The starting design is a 77-residue minibinder that rests two helices and an N-terminal loop against shikimate kinase from a Rhodobiaceae bacterium. All structures here are model-generated, and every effect on binding is predicted by evaluating those interfaces, not measured.

Target sequence: MINKLTKISLTGMMGSGKTSIGKMLAKKINLPFYDSDKGIEDKLKIKISEIFETYGESWFREQEEKICKDILKKEKFVLALGGGAIINKEIRDNVVKNSLLIYLKTDENILFERLKKDKSRPLLKGSNLKKQINGILRDREKFYSKSNIVIENNVNDIETVVEEIMSLVKKSKL

Starting binder sequence: QELPELTEDTPPAETYEVIKLYMKVVYAEIKRLRKLVAENPGTAAGKEYQAQLDDAYGDYAVLYEIHYYLSIKLANQ

Predicted complex (target, then binder):
Amino acid sequence: MINKLTKISLTGMMGSGKTSIGKMLAKKINLPFYDSDKGIEDKLKIKISEIFETYGESWFREQEEKICKDILKKEKFVLALGGGAIINKEIRDNVVKNSLLIYLKTDENILFERLKKDKSRPLLKGSNLKKQINGILRDREKFYSKSNIVIENNVNDIETVVEEIMSLVKKSKL
Amino acid sequence: QELPELTEDTPPAETYEVIKLYMKVVYAEIKRLRKLVAENPGTAAGKEYQAQLDDAYGDYAVLYEIHYYLSIKLANQ
């Protein structure tokens, strides 16, 4: 029997607060915190942007699978998954089997507003980018629906979201 | 460097290639900012460069997510 109270995974798009919520949650429930993207960077001693530009996406996805597998074997964790990690069937099945999976659902406009900057990067403007972000959310929903718990984080109130998670985790014991 | 504009009507294959160009531009900026941060340790200028660098990493990550989505969409055609 897997003790899901000591093994928690967070999924959602970039900007959903996985890392900050995961860190605070892990601190409050006294579990080690892992971030799959950060874990790859720490292991390889380079940033994901350099990994992608130097080695390509396929190689990055192999590293992502390896690091997630290693973390999911641990006795205790809060794991923040990289945004696209849930698409990989091996990662998804392992996460669902070995942890309580929580989807941090975020409004599609959050990613668009990050790219919509009037001062530094005017070339990233346009409704085409918003269309692609909406497509990402639509196509990924079937994978996120494998989550045990869904929490909306549209106001970026980390402490409130963490308290909501803790409340739901206690109820799931029943 | 002049980048093609994206519009609502830009096809996915062309959008994919334009996103790749955007990623290369942001990556070049990341490299420039990393050098500036390393050259200005513990200074106000260095802290400003670090803030710009953190922002550029975030922009790259969003572009990367769009690029990945498009690569899967195009591969399924």

The binder's loop lies along target L123, S127 and N128. Helix 1 presents K24, Y27 and R34 to an acidic patch around target E50 and E53. Helix 2 supplies most of the interface: its Y60 and Y64 meet target F52, its E65 pairs with target R140, and its Y69 rests on target G135, I136 and D139. Each variant edits the incumbent, the best binder so far.

Q: What does Y68R, on helix 2, do to the starting design?

A: Predicted affinity is about the same, so the edit is not kept. The tyrosine lies against target E57, R61 and I87. Arginine instead touches target G84 and forms a salt bridge with target E64, but brings its positive charge near target R61. Binder Y64 also loses contact with that residue, so gains and costs may cancel.

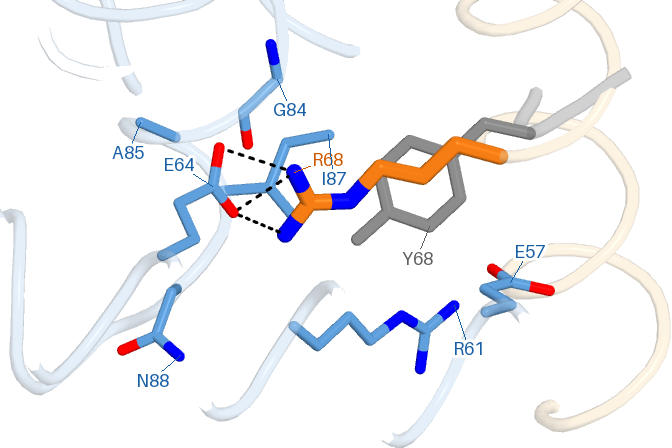
Y68R beside target E57, R61, E64 and I87, with the old side chain gray, the new one orange and target residues blue. Only one of the repeated predictions is pictured each time, with dashes for its possible hydrogen bonds; the discussion ignores those that don't recur across predictions.

Q: How does L3I/Y27V, in the loop and helix 1, fare?

A: This variant is less likely to bind, by the model, and is dropped. I3 only grazes target L123, which leucine packed against. Y27 spans target S49, E50 and E53, whereas the short valine reaches only E53, and binder K24 and Y60 lose their polar links to that glutamate. Reduced packing is a plausible cause, though neither edit is tested alone.

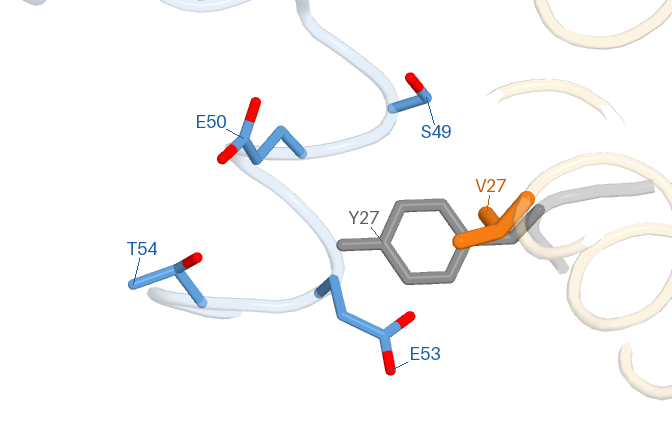
Y27V with target S49, E50, E53 and T54.

Q: What follows from enlarging a helix 2 ring with Y68W?

A: There is little change in predicted affinity, and the starting design remains the incumbent. Tryptophan covers the same target residues as tyrosine: E57, R61 and I87. The larger ring finds no new partner, while loop contacts with target N128 and a salt bridge to target K117 lapse without evident cost.

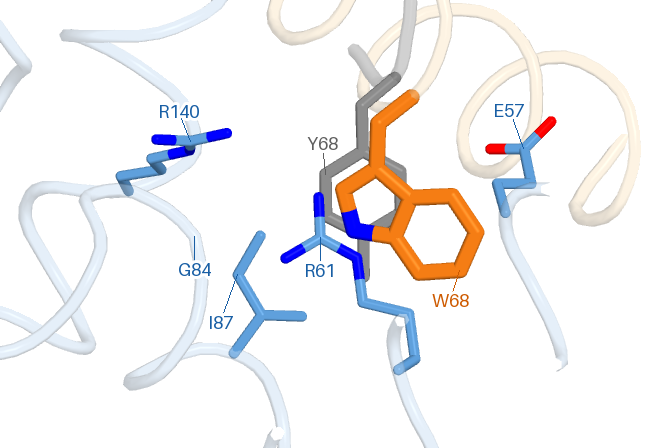
Y68W with target E57, R61 and I87.

Q: Does removing a helix 1 hydroxyl with Y27F matter?

A: By the model, the variant is about as likely to bind, and it is not adopted. Phenylalanine preserves the packing against target S49, E50 and E53. This suggests that the ring does the work here and the hydroxyl is dispensable.

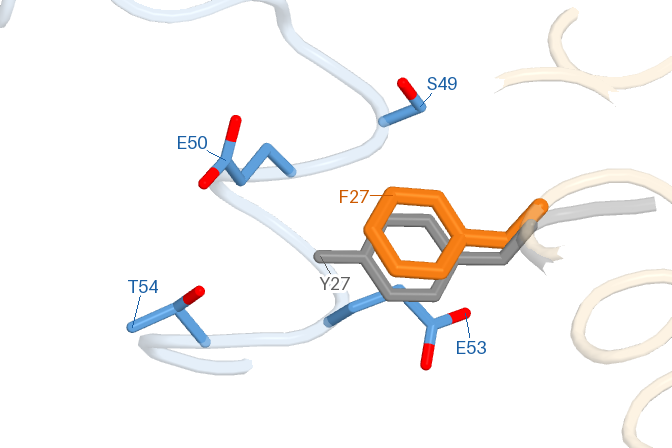
Y27F alongside target S49, E50 and E53.

Q: What happens with G58E/Y68S, both on helix 2?

A: Predicted affinity is higher, and this variant becomes the incumbent. G58 hardly reaches target M14 and R114, while glutamate extends to a salt bridge with target K119. S68 replaces aromatic packing with hydrogen bonds to target E57 and R61, charged neighbours that may suit a small polar group. Some contacts elsewhere disappear, including the bridge from binder D55 to target K117. Because the edits arrive together, neither can take the credit alone.

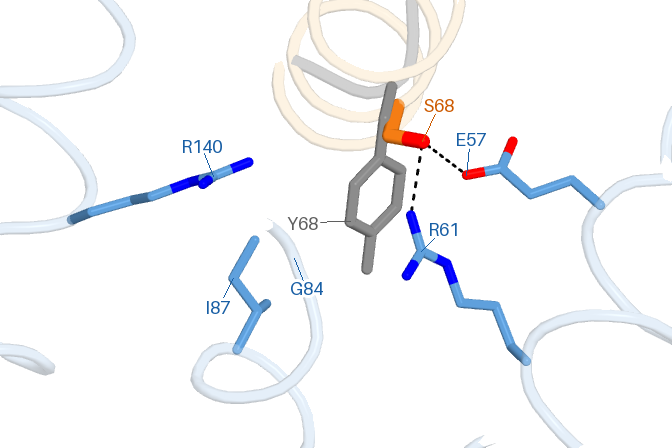
Y68S near target E57, R61 and I87.

Q: How does the model respond to Y27D/E29H on helix 1?

A: It predicts much lower affinity, and both edits are discarded. D27 hydrogen-bonds to target S49 but gives up the ring's packing and places a negative charge near target E53. Binder M23 and Y60 also lose contact with target F52. Position 29 has no stable partner before or after, so lost packing and repulsion at 27 are the likelier explanation, although the pair does not isolate them.

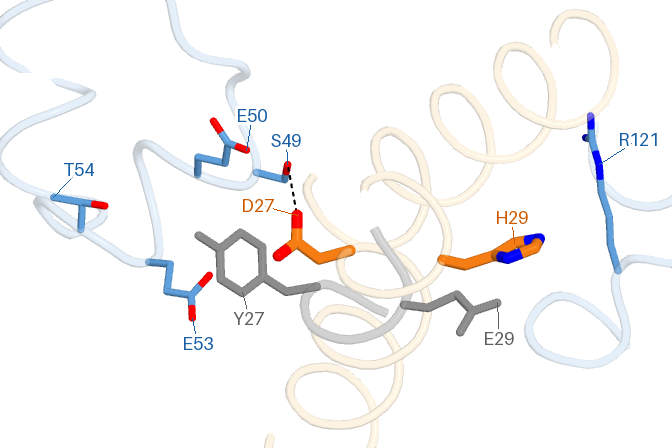
Y27D/E29H with target S49, E50, E53 and R121.

Q: What is the effect of Y60Q on helix 2?

A: The model makes binding less likely, so Y60 stays. Tyrosine lies across target S49, F52 and E53 and hydrogen-bonds to E53. Glutamine contacts only target S49, and its hydrogen bond there apparently cannot replace the broad aromatic contact.

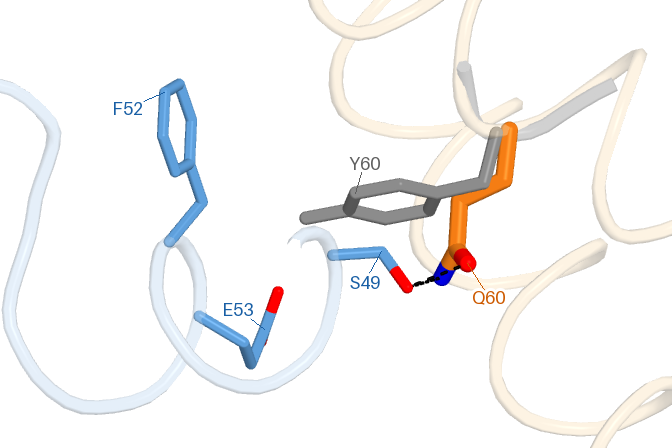
Y60Q with target S49, F52 and E53.

Q: What about M23L/Y60E, one edit on each helix?

A: Predicted affinity is lower, and the incumbent stands. Binder M23 and Y60 both touch target F52, but L23 has no lasting contact and E60 reaches only target S49. Uncovering the target's phenylalanine may be the cost, which would agree with Y60Q. The share due to M23L is unknown.

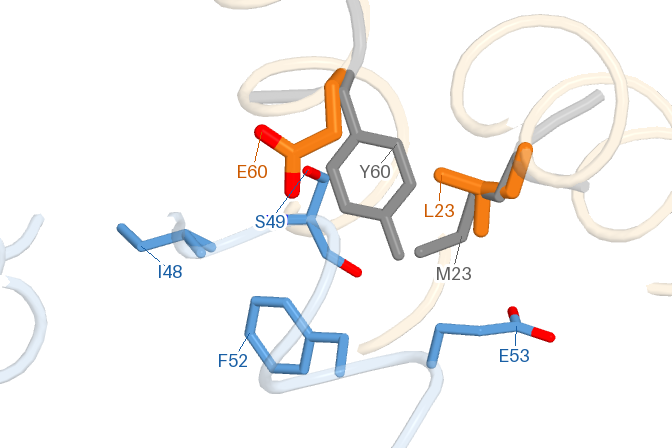
M23L/Y60E around target I48, S49, F52 and E53.

Q: What does shortening a helix 2 side chain with E65A do?

A: The variant is less likely to bind, by the model, and is set aside. E65 fits against target M14 and G83 and forms a salt bridge with target R140. Alanine keeps none of these contacts, and the binder shifts on the target. The glutamate therefore seems to help anchor the helix.

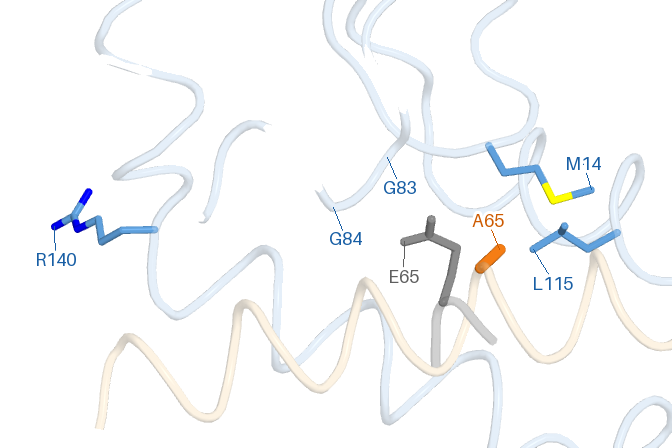
E65A with target M14, G83 and R140.

Q: How does E29L, on helix 1, compare with the incumbent?

A: The two are about level in predicted affinity, and the edit is not retained. Neither glutamate nor leucine holds a steady contact with the target, which probably explains why exchanging a charge for a hydrophobic group matters so little.

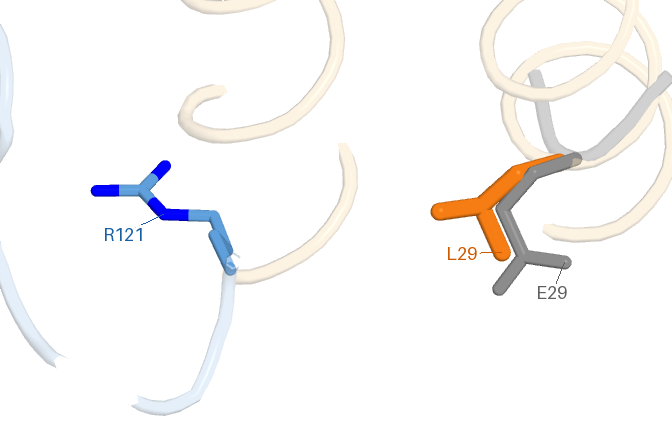
E29L shown with target R121.

Q: What comes of L6V in the loop?

A: Modelled affinity is essentially unchanged, so L6 remains. Valine sits against target L124 and N128 just as leucine does. A slightly smaller aliphatic side chain appears sufficient for this spot.

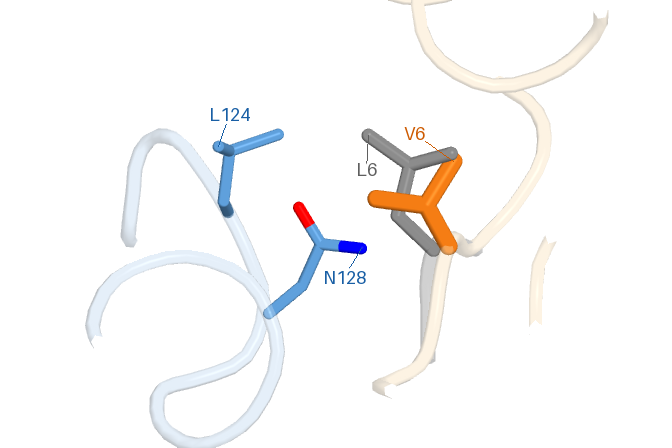
L6V beside target L124 and N128.

Q: What if E58F exchanges a charge for a ring on helix 2?

A: Binding is about equally likely by the model, and E58 is kept. The salt bridge with target K119 gives way to packing against target L115, K117 and K119. Lysine has a hydrocarbon stem as well as a charged tip, which may let this patch accept either kind of partner.

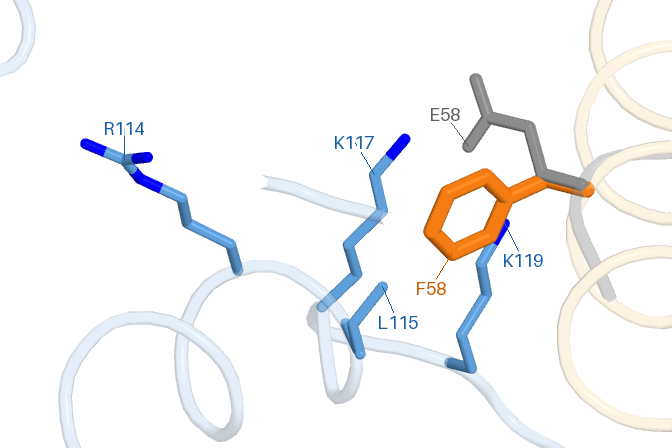
E58F among target R114, L115, K117 and K119.

Q: How does the loop edit L6Y turn out?

A: Predicted affinity is lower, and the edit is dropped. Tyrosine meets target L129 in place of L124 and N128. The binder shifts, and its T7 and E8 lose backbone hydrogen bonds to target N128 and K131. Since valine is tolerated, the ring may simply be too bulky for the loop's seat.

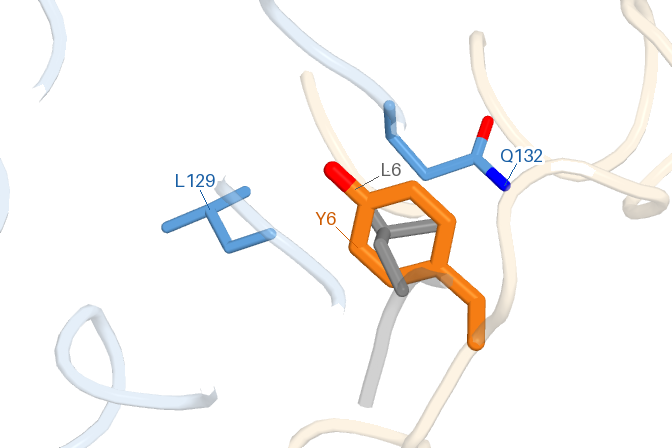
L6Y with target L129 and Q132, the old binder laid onto the new pose.

Q: What does Y22F, on helix 1, change?

A: By the model, it leaves the design less likely to bind, so Y22 stays. The ring moves from target L123 to L129. In the starting design the hydroxyl bonds to the backbone of target L123, hinting that it positions the ring. That bond is not seen in the incumbent, however, so the contacts explain this result only partly.

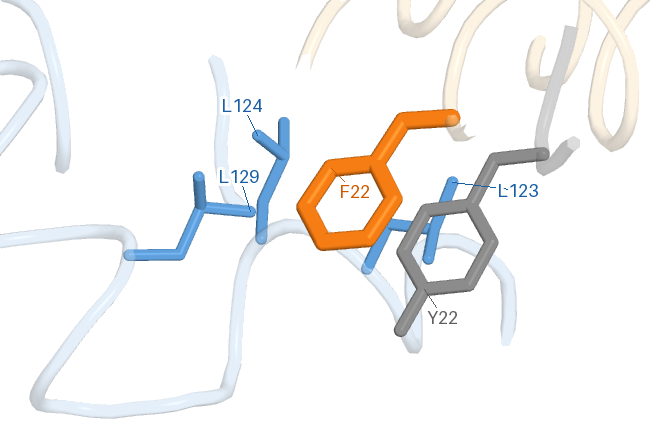
Y22F near target L123, L124 and L129.

Q: What is the result of S71T on helix 2?

A: Predicted affinity holds steady, and the incumbent is unchanged. Serine only brushes target E57, whereas threonine hydrogen-bonds to it. Binder E58 meanwhile loses its bridge to target K119. The new bond may add little because such polar groups can also bond to water.

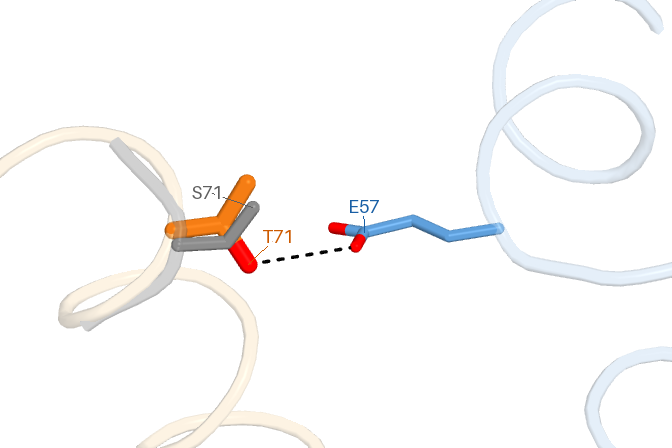
S71T next to target E57.

Q: How does Y69H, on helix 2, fare?

A: The variant is more likely to bind, by the model, and Y69H joins G58E/Y68S in the incumbent. Histidine retains tyrosine's packing against target G135, I136 and D139, and adds hydrogen bonds to D139 and the G135 backbone. A compact polar ring seems to suit this site. The gain comes despite loss of the bridge from binder E58 to target K119.

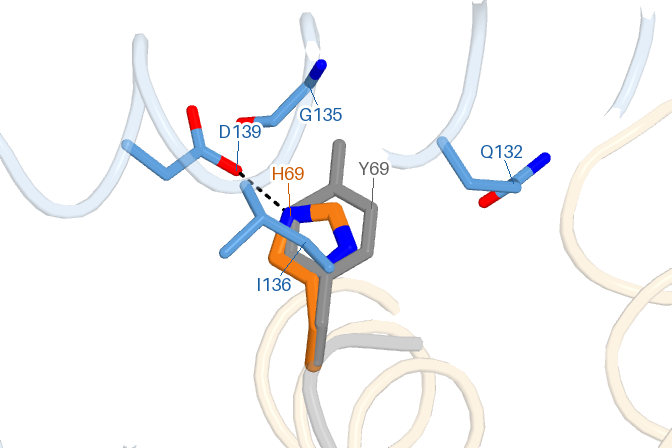
Y69H with target Q132, G135, I136 and D139.

Q: What happens when Y64R puts a charge on helix 2?

A: Predicted affinity is higher, and the edit is carried forward. Tyrosine contacts target F52 and F60, while arginine lies along target I48 and F52, perhaps using its long aliphatic stem. Yet it sits near the like charge of target R61, and binder H69 loses its hydrogen bonds. The contacts do not readily explain the gain.

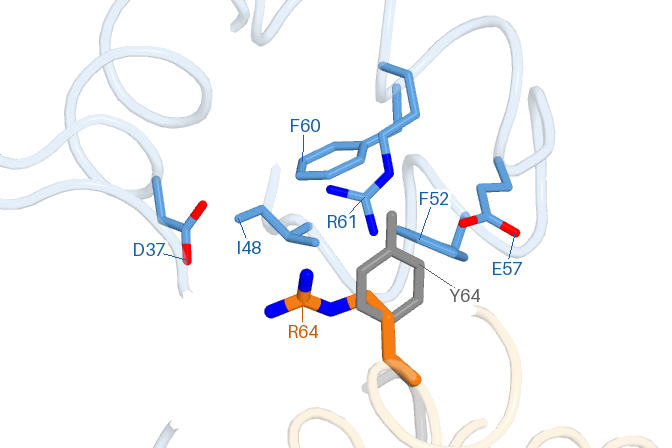
Y64R among target D37, I48, F52, F60 and R61.

The best design overall is G58E/Y64R/S68-containing and also carries H69, the product of the edits G58E/Y64R/Y68S/Y69H. Its predicted affinity is much higher than that of the start, and its interface is modelled with confidence.

Final binder sequence: QELPELTEDTPPAETYEVIKLYMKVVYAEIKRLRKLVAENPGTAAGKEYQAQLDDAYEDYAVLREIHSHLSIKLANQ

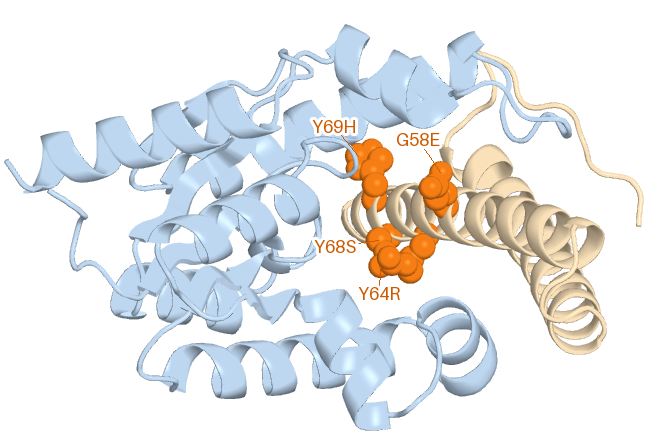
The whole final complex, with the target pale blue, the binder pale orange and side chains that differ from the start as orange spheres.

Against this target, the predictions favor aromatic rings at binder positions 27 and 60, covering the patch formed by target S49, E50, F52 and E53. Either tyrosine or phenylalanine serves at 27, and tyrosine is the best tried at 60. Around them, binder M23 touches target F52, while binder K24 and R34 complement the acids. Position 65 favors a glutamate that reaches target R140. Near target L123 and N128, the model prefers tyrosine at binder position 22 and a modest aliphatic side chain at 6.

Along helix 2, the predictions favor arginine at 64, histidine at 69, and serine at 68 together with glutamate at 58, where phenylalanine does about as well. Position 29 tolerates leucine and position 71 threonine. The changes to avoid, by the model, are glutamine or glutamate at 60, truncation at 65, a bulky ring at 6 and removal of the hydroxyl at 22. Small or acidic residues at 27 also look unfavorable, though they appear only in paired edits, and the variant that puts an aspartate there, beside target E53, shows the largest predicted loss.